# Mutations in a minibinder against a bacterial ATPase

The target is a bacterial ATPase, possibly a single domain of it: MKINRLQFSIDIKAGKTEIWQALWNERSYRDWAGVFLDGSYAITDDWKEGSKVLFLSPDQNGIYSIIKKHIPNKIMMFEHQGNVVKGKEQPIDDETKKWSGTTELYTLTEGTGYNILTVDIDVLDEHLHFMKNTFPKALERIKNNCR

The starting binder: SSRFEGMNARELQRMAVKLINQLLRVIPPGETEIIEFLRELRRAMRAGTATRREVEAYQNEVDFYAFRYMFAPREMQELLIDLQDTVALLVERV

Here is the predicted structure of the unmutated complex.
């Protein structure tokens, strides 16, 4: 099992606050995350550093993660921990240890007349082709939701 | 990936059918979308007439289902990964 670091970016003619809301507002999140799997959603008490986030499909399967860094309008970093099966967090067993600790990082930086959203994400070999083809579409959806 | 690299297109098509038959035995019957897709893919692999463009479309769907079920029971995960490898190689050989 091999983990690869991919980077995606998109230029968005919108303010940083608008982009941040398009990323993490419940309705907007469901829209762009749905590009990966229809009906995707997130559950968290808040979006603050140290908080747990469950990233789920409609069948309540998915992953639980920790927010490792959050600077509003600038940085959101998740560290993925383990599986969720039918709403229940699973222990980090030997298979889970192979990917537990992987990260997903969203960064906003300023360009000339626009902001740049960059995503740095750890991806398993078997999902490289899917992620390379799909993440750009999700980014375009985020951009469209800013206007 | 290395496991199937010595196979020609017909061997890969037959391997895909074998993997699909195994998948259909382990997938819960309520998972209708993947089951319908697997039956379609099986028909195409048995016929052996899919173009490269058609196999690329099948590859995209297999990649989606491998992602969708990455937390399914171990046997189902491993069969989907093997099918993924088989179809990826087939793209190159048709």
């Amino acid at each position: 099992m091999k983990i690869n670091r991919l980077q995606f970016s998109i230029d968005i003619k919108a303010g940083k606050t608008e982009i941040w809301q398009a990323l993490w507002n419940e309705r907007s999140y469901r829209d762009w995350a749905g590009v990966f799997l229809d009906g995707s959603y997130a559950i968290t008490d808040d979006w603050k550093e140290g908080s747990k986030v469950l990233f789920l499909s409609p069948d309540q399967n998915g992953i639980y993660s920790i927010i490792k860094k959050h600077i509003p309008n600038k940085i959101m970093m998740f560290e993925h921990q383990g599986n969720v099966v039918k709403g229940k967090e699973q222990p980090i067993d030997d298979e889970t240890k192979k990917w537990s600790g992987t990260t997903e990082l969203y960064t906003l930086t300023e360009g000339t007349g626009y902001n740049i959203l960059t995503v740095d994400i750890d991806v398993l070999d078997e999902h490289l082709h899917f992620m390379k083809n799909t993440f750009p579409k999700a980014l375009e959806r985020i951009k469209n939701n800013c206007r | 990936s290395s496991r199937f690299e010595g196979m020609n297109a017909r061997e890969l098509q037959r391997m895909a059918v074998k993997l699909i038959n195994q998948l259909l035995r382990v997938i819960p019957p309520g998972e209708t979308e993947i089951i319908e897709f697997l039956r379609e893919l099986r028909r195409a692999m048995r016929a052996g007439t899919a173009t490269r463009r058609e196999v690329e479309a099948y590859q995209n769907e297999v990649d989606f289902y491998a992602f969708r079920y990455m937390f399914a029971p171990r046997e189902m995960q491993e069969l989907l990964i093997d099918l993924q490898d088989t179809v990826a190689l087939l793209v190159e050989r048709v």

Every structure and effect on binding described here is a computed prediction, plausible but unmeasured.

1. Does the F71->H variant show enhanced affinity over the starting design? No, its predicted affinity is comparable. F71 sits in a binder loop and lies against the target's G62, I63, N83 and W99. The smaller, more polar histidine finds no lasting partner, and the binder's Q84 also stops packing against target E126. Since these losses cost so little, the phenyl ring may be contributing less than its contacts suggest. The start remains the working design.

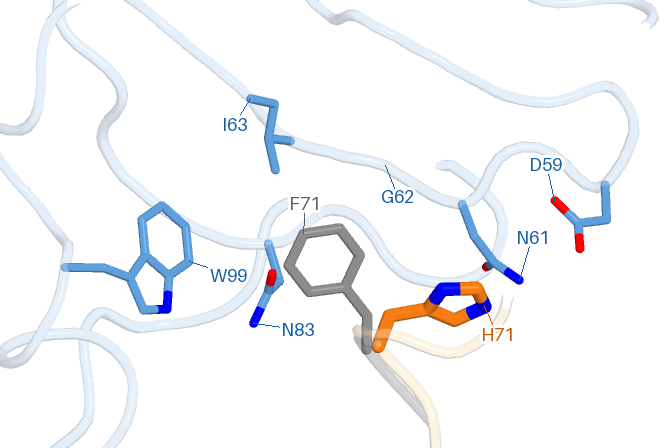
F71->H, with the old side chain in gray, the new one in orange, and target residues including G62, I63, N83 and W99 in blue. In every panel, a dashed line is a polar contact in that particular model; the discussion ignores those that don't recur across predictions.

2. What is the expected affinity change for F71->V? A large increase. Valine gives up the target's G62, I63 and W99, keeps N83 and picks up N61, while the binder's M70 eases away from target H127. A short side chain that branches close to the backbone seems to fit this patch better than a ring does. The variant becomes the working design.

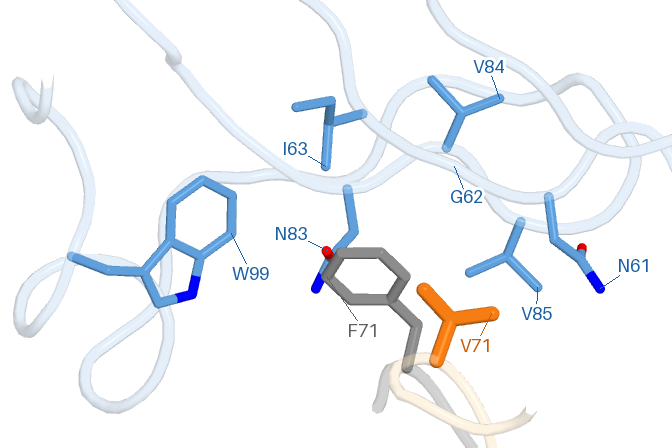
F71->V among target residues including N61, G62, I63, N83 and W99.

3. What does Q84->H do to the binder's affinity for the target? It lowers the predicted affinity sharply. Q84, in the binder's fourth helix, forms a hydrogen bond to the backbone of target E126. Histidine still rests against E126 but makes no such bond, probably because its ring cannot place a polar group where the flexible glutamine does. Q84 stays.

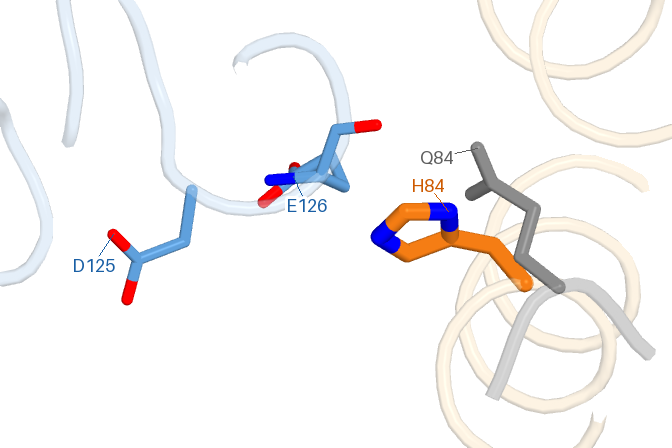
Q84->H beside target D125 and E126.

4. Does V71->L + T86->V bind more tightly than the working design? No, it is predicted to bind far more weakly. Leucine keeps valine's contacts with target N61 and N83 and adds G62, and the binder's M70 settles back against target H127. Position 86, in the fourth helix, has no stable contact with the target as either threonine or valine. That makes leucine the likelier cause, although this round cannot separate the mutations. Neither is kept.

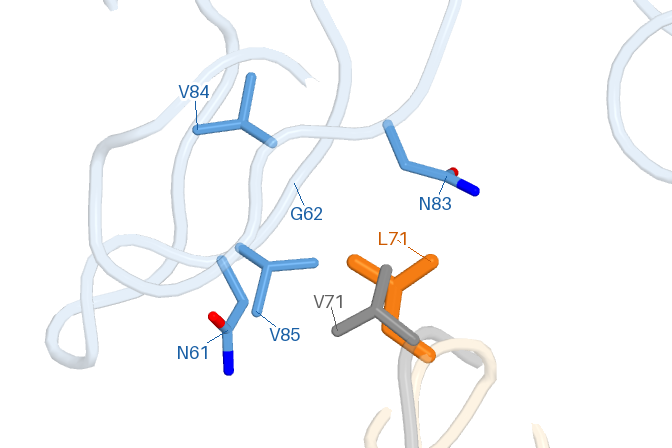
V71->L with target N61, G62, N83, V84 and V85.

5. What change in affinity should we expect from Q59->H + N60->T? A large decrease. Both positions lie in the binder's third helix. Histidine at 59 leans on target H129, as glutamine does, while threonine at 60 loses the asparagine's faint touch on target H129 and N133. These small differences hardly explain the drop. Threonine tends to suit helices poorly, but either mutation could be responsible, and both are set aside.

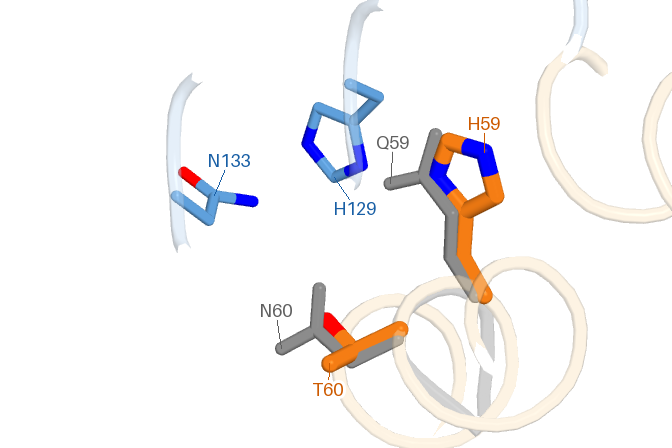
Q59->H + N60->T near target H129 and N133.

6. What does Q84->K do to affinity? It lowers it greatly in the prediction. Lysine might seem a natural partner for the target's acidic E126, yet it only lies against that residue, with no salt bridge, and the hydrogen bond to the backbone disappears. A new contact between binder D63 and target F130 does not compensate. As with histidine, the missing bond is the likely cost, and the working design keeps glutamine.

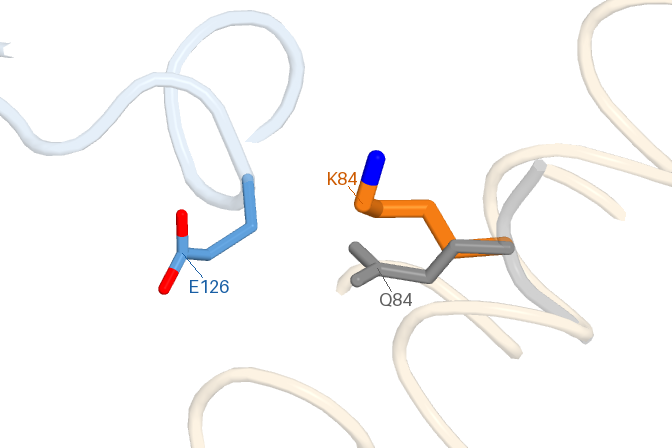
Q84->K next to target E126.

7. Is affinity enhanced in the Q59->K + I81->N variant? No, the predicted affinity is much diminished. In the working design, Q59 meets target H129, and I81, in the fourth helix, meets target E126. The variant cannot be placed reliably on the target, so its contacts are unknown. The added charge at 59 or the loss of a hydrophobic side chain at 81 could each do harm. Neither mutation goes forward.

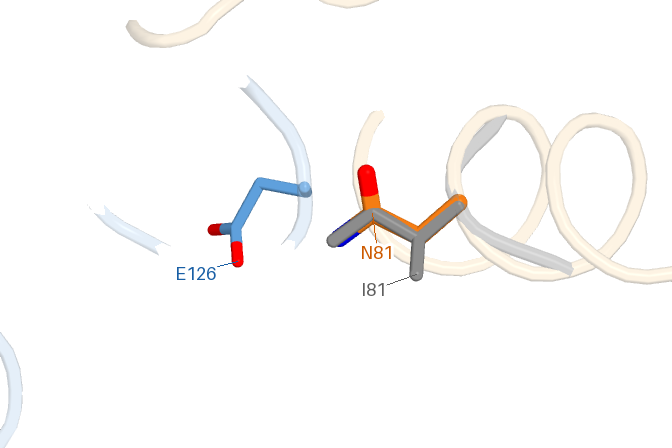
I81->N near target E126, with the variant laid onto the earlier design's pose.

8. What is the expected affinity change for V71->L alone? A large decrease. Leucine again adds target G62 to N61 and N83, and binder M70 again closes on target H127. This mutation is therefore enough to cause a loss like that of round 4, without any change at 86. Extra contact need not mean a better fit: the longer side chain may hold the loop in a less favorable position. Valine stays.

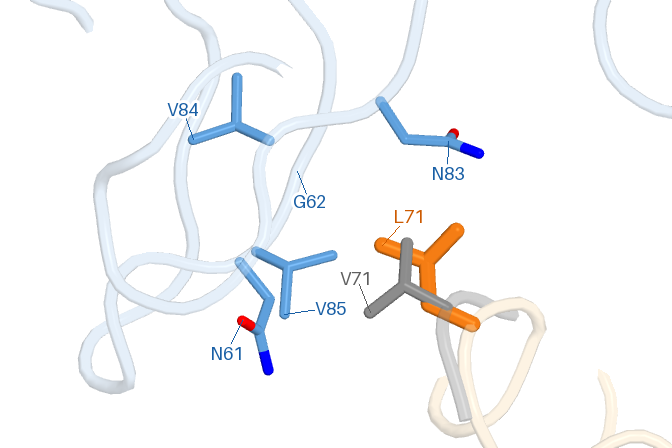
V71->L among target residues including N61, G62 and N83.

9. How does I81->Y affect affinity for the target? In no meaningful way, as the computed affinity holds steady. Tyrosine preserves isoleucine's contact with target E126 and also reaches H127, lying against it and forming a hydrogen bond. There appears to be room for a ring here, but the new bond may only repay the cost of taking polar groups out of water. The working design retains I81.

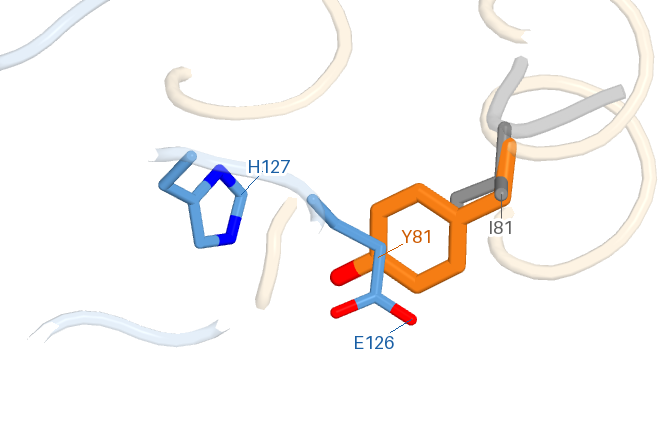
I81->Y alongside target E126 and H127.

10. Does R68->K show enhanced affinity over the working design? Yes, the modelled affinity is enhanced. Arginine, in the third helix, rests on target L37 and forms a salt bridge with target D59. Lysine keeps the positive charge and the L37 contact but loses the bridge. The contacts do not explain the gain, though they suggest that this salt bridge is dispensable. K68 joins V71 in the working design.

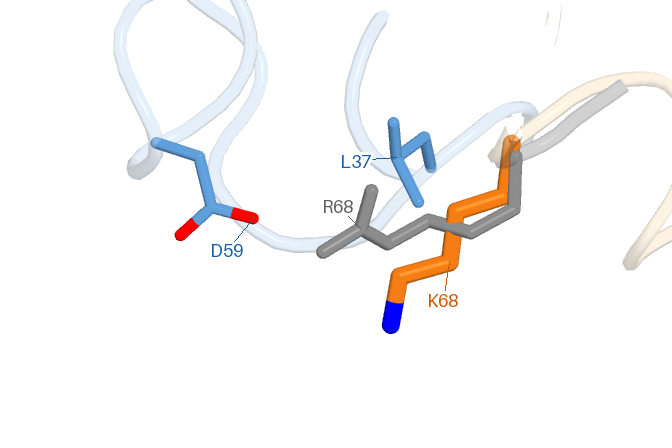
R68->K with target L37 and D59.

11. What affinity change is expected for D63->N + M70->S? A steep decrease. D63, in the third helix, presses against target H129 and hydrogen bonds to it, whereas the loop residue M70 only grazes target H127. No trustworthy bound arrangement emerges for the variant. Replacing a carboxylate with a neutral amide could weaken the bond to histidine, but an effect of serine on the loop cannot be excluded. Both mutations are dropped.

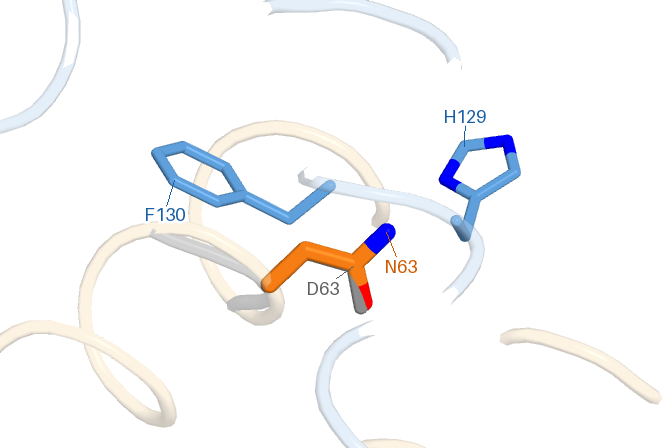
D63->N near target H129 and F130, with the variant superimposed on the earlier design's pose.

12. What does Q84->Y do to the binder's affinity? It lowers the predicted affinity severely. Glutamine's hydrogen bond to the backbone of target E126 has no counterpart we can inspect, because the variant's position on the target is uncertain. Histidine, lysine and tyrosine all fare badly here, which suggests that the site needs both the reach and the amide of glutamine. Q84 is retained.

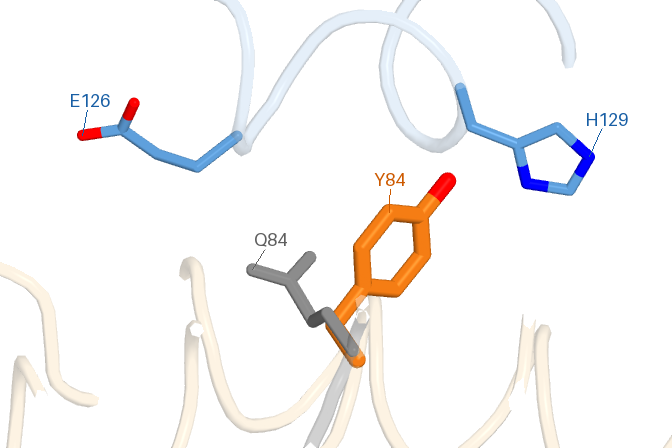
Q84->Y near target E126 and H129, with the variant placed in the earlier design's pose.

13. Does Q59->Y strengthen binding relative to the working design? No, predicted binding is far weaker. Q59 lies against target H129, and although an aromatic ring can in principle stack on histidine, the tyrosine variant has no dependable placement on the target. Its bulk may be hard to accommodate. This round shows that position 59 is sensitive by itself, without settling the blame in rounds 5 and 7. Glutamine stays.

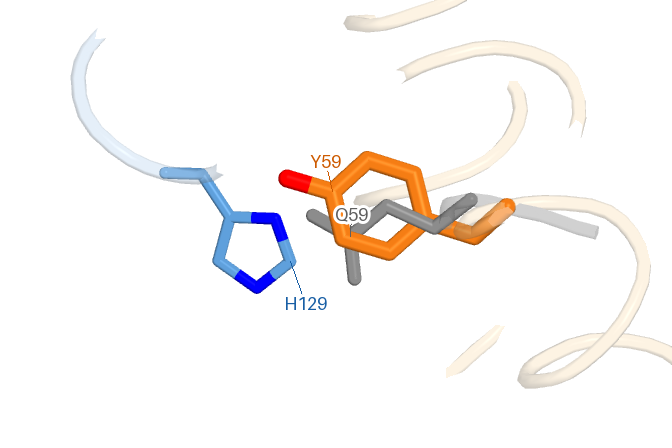
Q59->Y beside target H129.

14. What is the expected affinity change for F67->W + Q77->R? An increase. F67, in the third helix, nestles among target F36, H127, F130 and M131. Tryptophan keeps this largely hydrophobic setting and adds a hydrogen bond to the backbone of F36, which its ring NH can donate. In the fourth helix, Q77 has no regular target partner, while arginine forms a salt bridge with target E95. Either mutation or both may supply the gain, and both enter the working design.

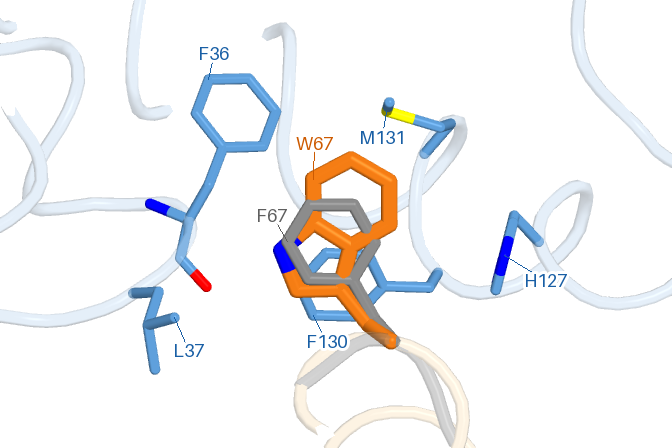
F67->W among target F36, L37, H127, F130 and M131.

15. What does V71->L do to affinity now that K68, W67 and R77 are in place? It again lowers the predicted affinity greatly. In this background valine touches target V85 as well as N61 and N83, and leucine trades V85 for G62. The preference for valine survives the changes elsewhere, so it probably reflects local shape. The working design is unchanged.

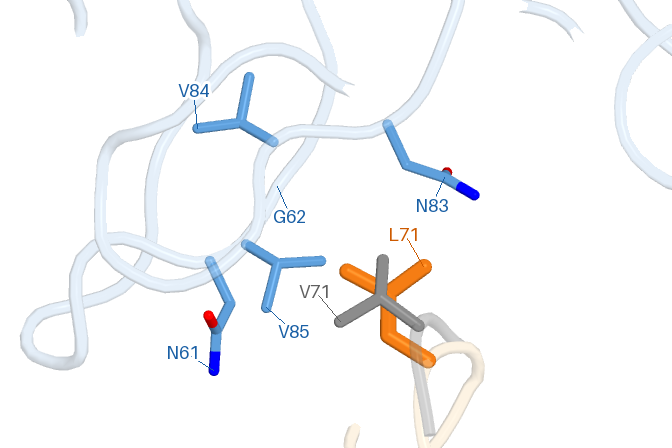
V71->L beside target residues including N61, G62, N83 and V85.

16. Does the W67->K variant show enhanced affinity? No, its computed affinity is greatly diminished. Tryptophan fills the space among target F36, H127, F130 and M131 and bonds to the F36 backbone, whereas with lysine no convincing complex is found. A thin, charged side chain is presumably a poor substitute for a broad ring on so nonpolar a surface. W67 stays, though this comparison does not tell us whether it beats phenylalanine.

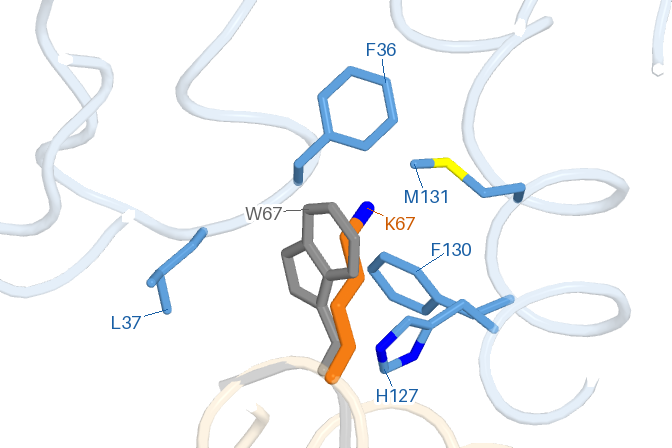
W67->K among target F36, L37, H127, F130 and M131, with the variant laid onto the earlier design's pose.

17. What should we expect V71->M to do to affinity? Decrease it. Methionine holds on to target N83 but loses N61 and V85, and the salt bridge from binder R77 to target E95 also goes. Methionine, leucine and phenylalanine are all hydrophobic and all trail valine, so compact shape seems to matter more here than greasiness alone. V71 is kept.

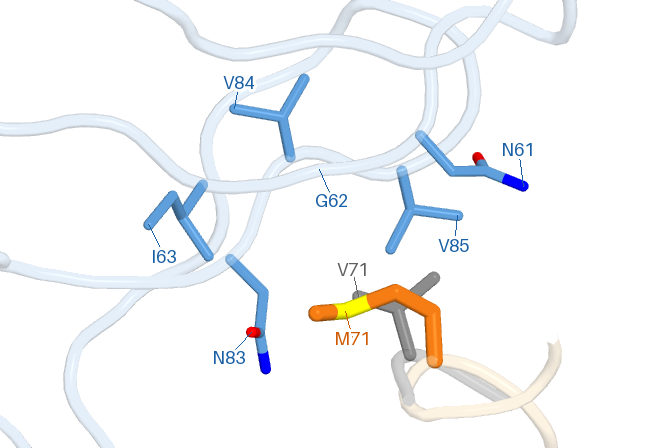
V71->M with target residues including N61, N83 and V85.

18. What does R74->H do to the binder's affinity for the target? Nothing meaningful, as the predicted affinity stays level. R74, in the fourth helix, forms a salt bridge with target E95 in the starting design, but in the working design it merely brushes that residue, and histidine does the same. With binder R77 now paired to E95, position 74 probably has little to contribute. The mutation is not carried forward.

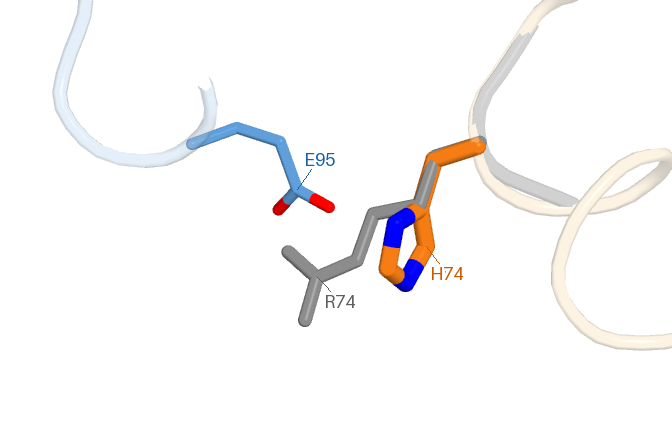
R74->H near target E95.

The best design overall carries F67->W + R68->K + F71->V + Q77->R. It is predicted to bind far better than the start, and its interface is modelled with confidence.

Its sequence: SSRFEGMNARELQRMAVKLINQLLRVIPPGETEIIEFLRELRRAMRAGTATRREVEAYQNEVDFYAWKYMVAPREMRELLIDLQDTVALLVERV

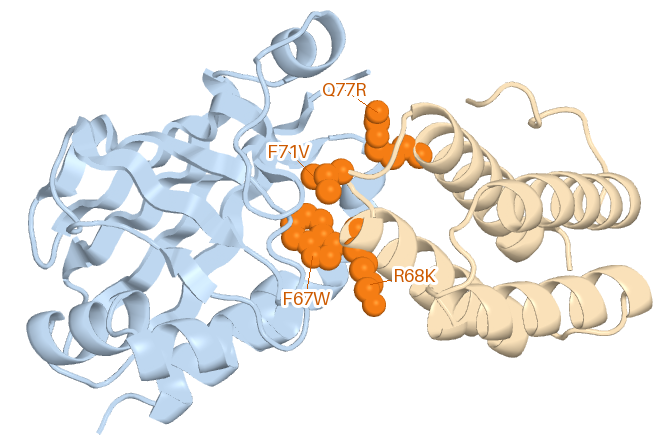
The whole final complex, with the target in pale blue, the binder in pale orange, and the side chains that differ from the start as orange spheres.

So what does this target want from a binder? The predictions favor a large aromatic side chain at binder position 67, set against target F36, H127, F130 and M131, where tryptophan can also bond to the backbone. Beside it, binder F64, which is never varied, covers target L37 and F130, and lysine does better than arginine at 68. At binder position 71 they favor compact valine against target N61, N83 and V85, the source of the largest predicted gain.

Among the polar contacts, they favor keeping binder Q84 bonded to the backbone of target E126, and binder Q59 and D63 against target H129. Binder R77 pairs with target E95, although the evidence for R77, like that for D63, comes from a double mutation. There is some latitude at binder positions 81 and 74, which accept tyrosine and histidine respectively with little predicted change.

The predictions argue against side chains larger than valine at 71, lysine at 67, tyrosine at 59, and replacements at 84 that give up the backbone hydrogen bond.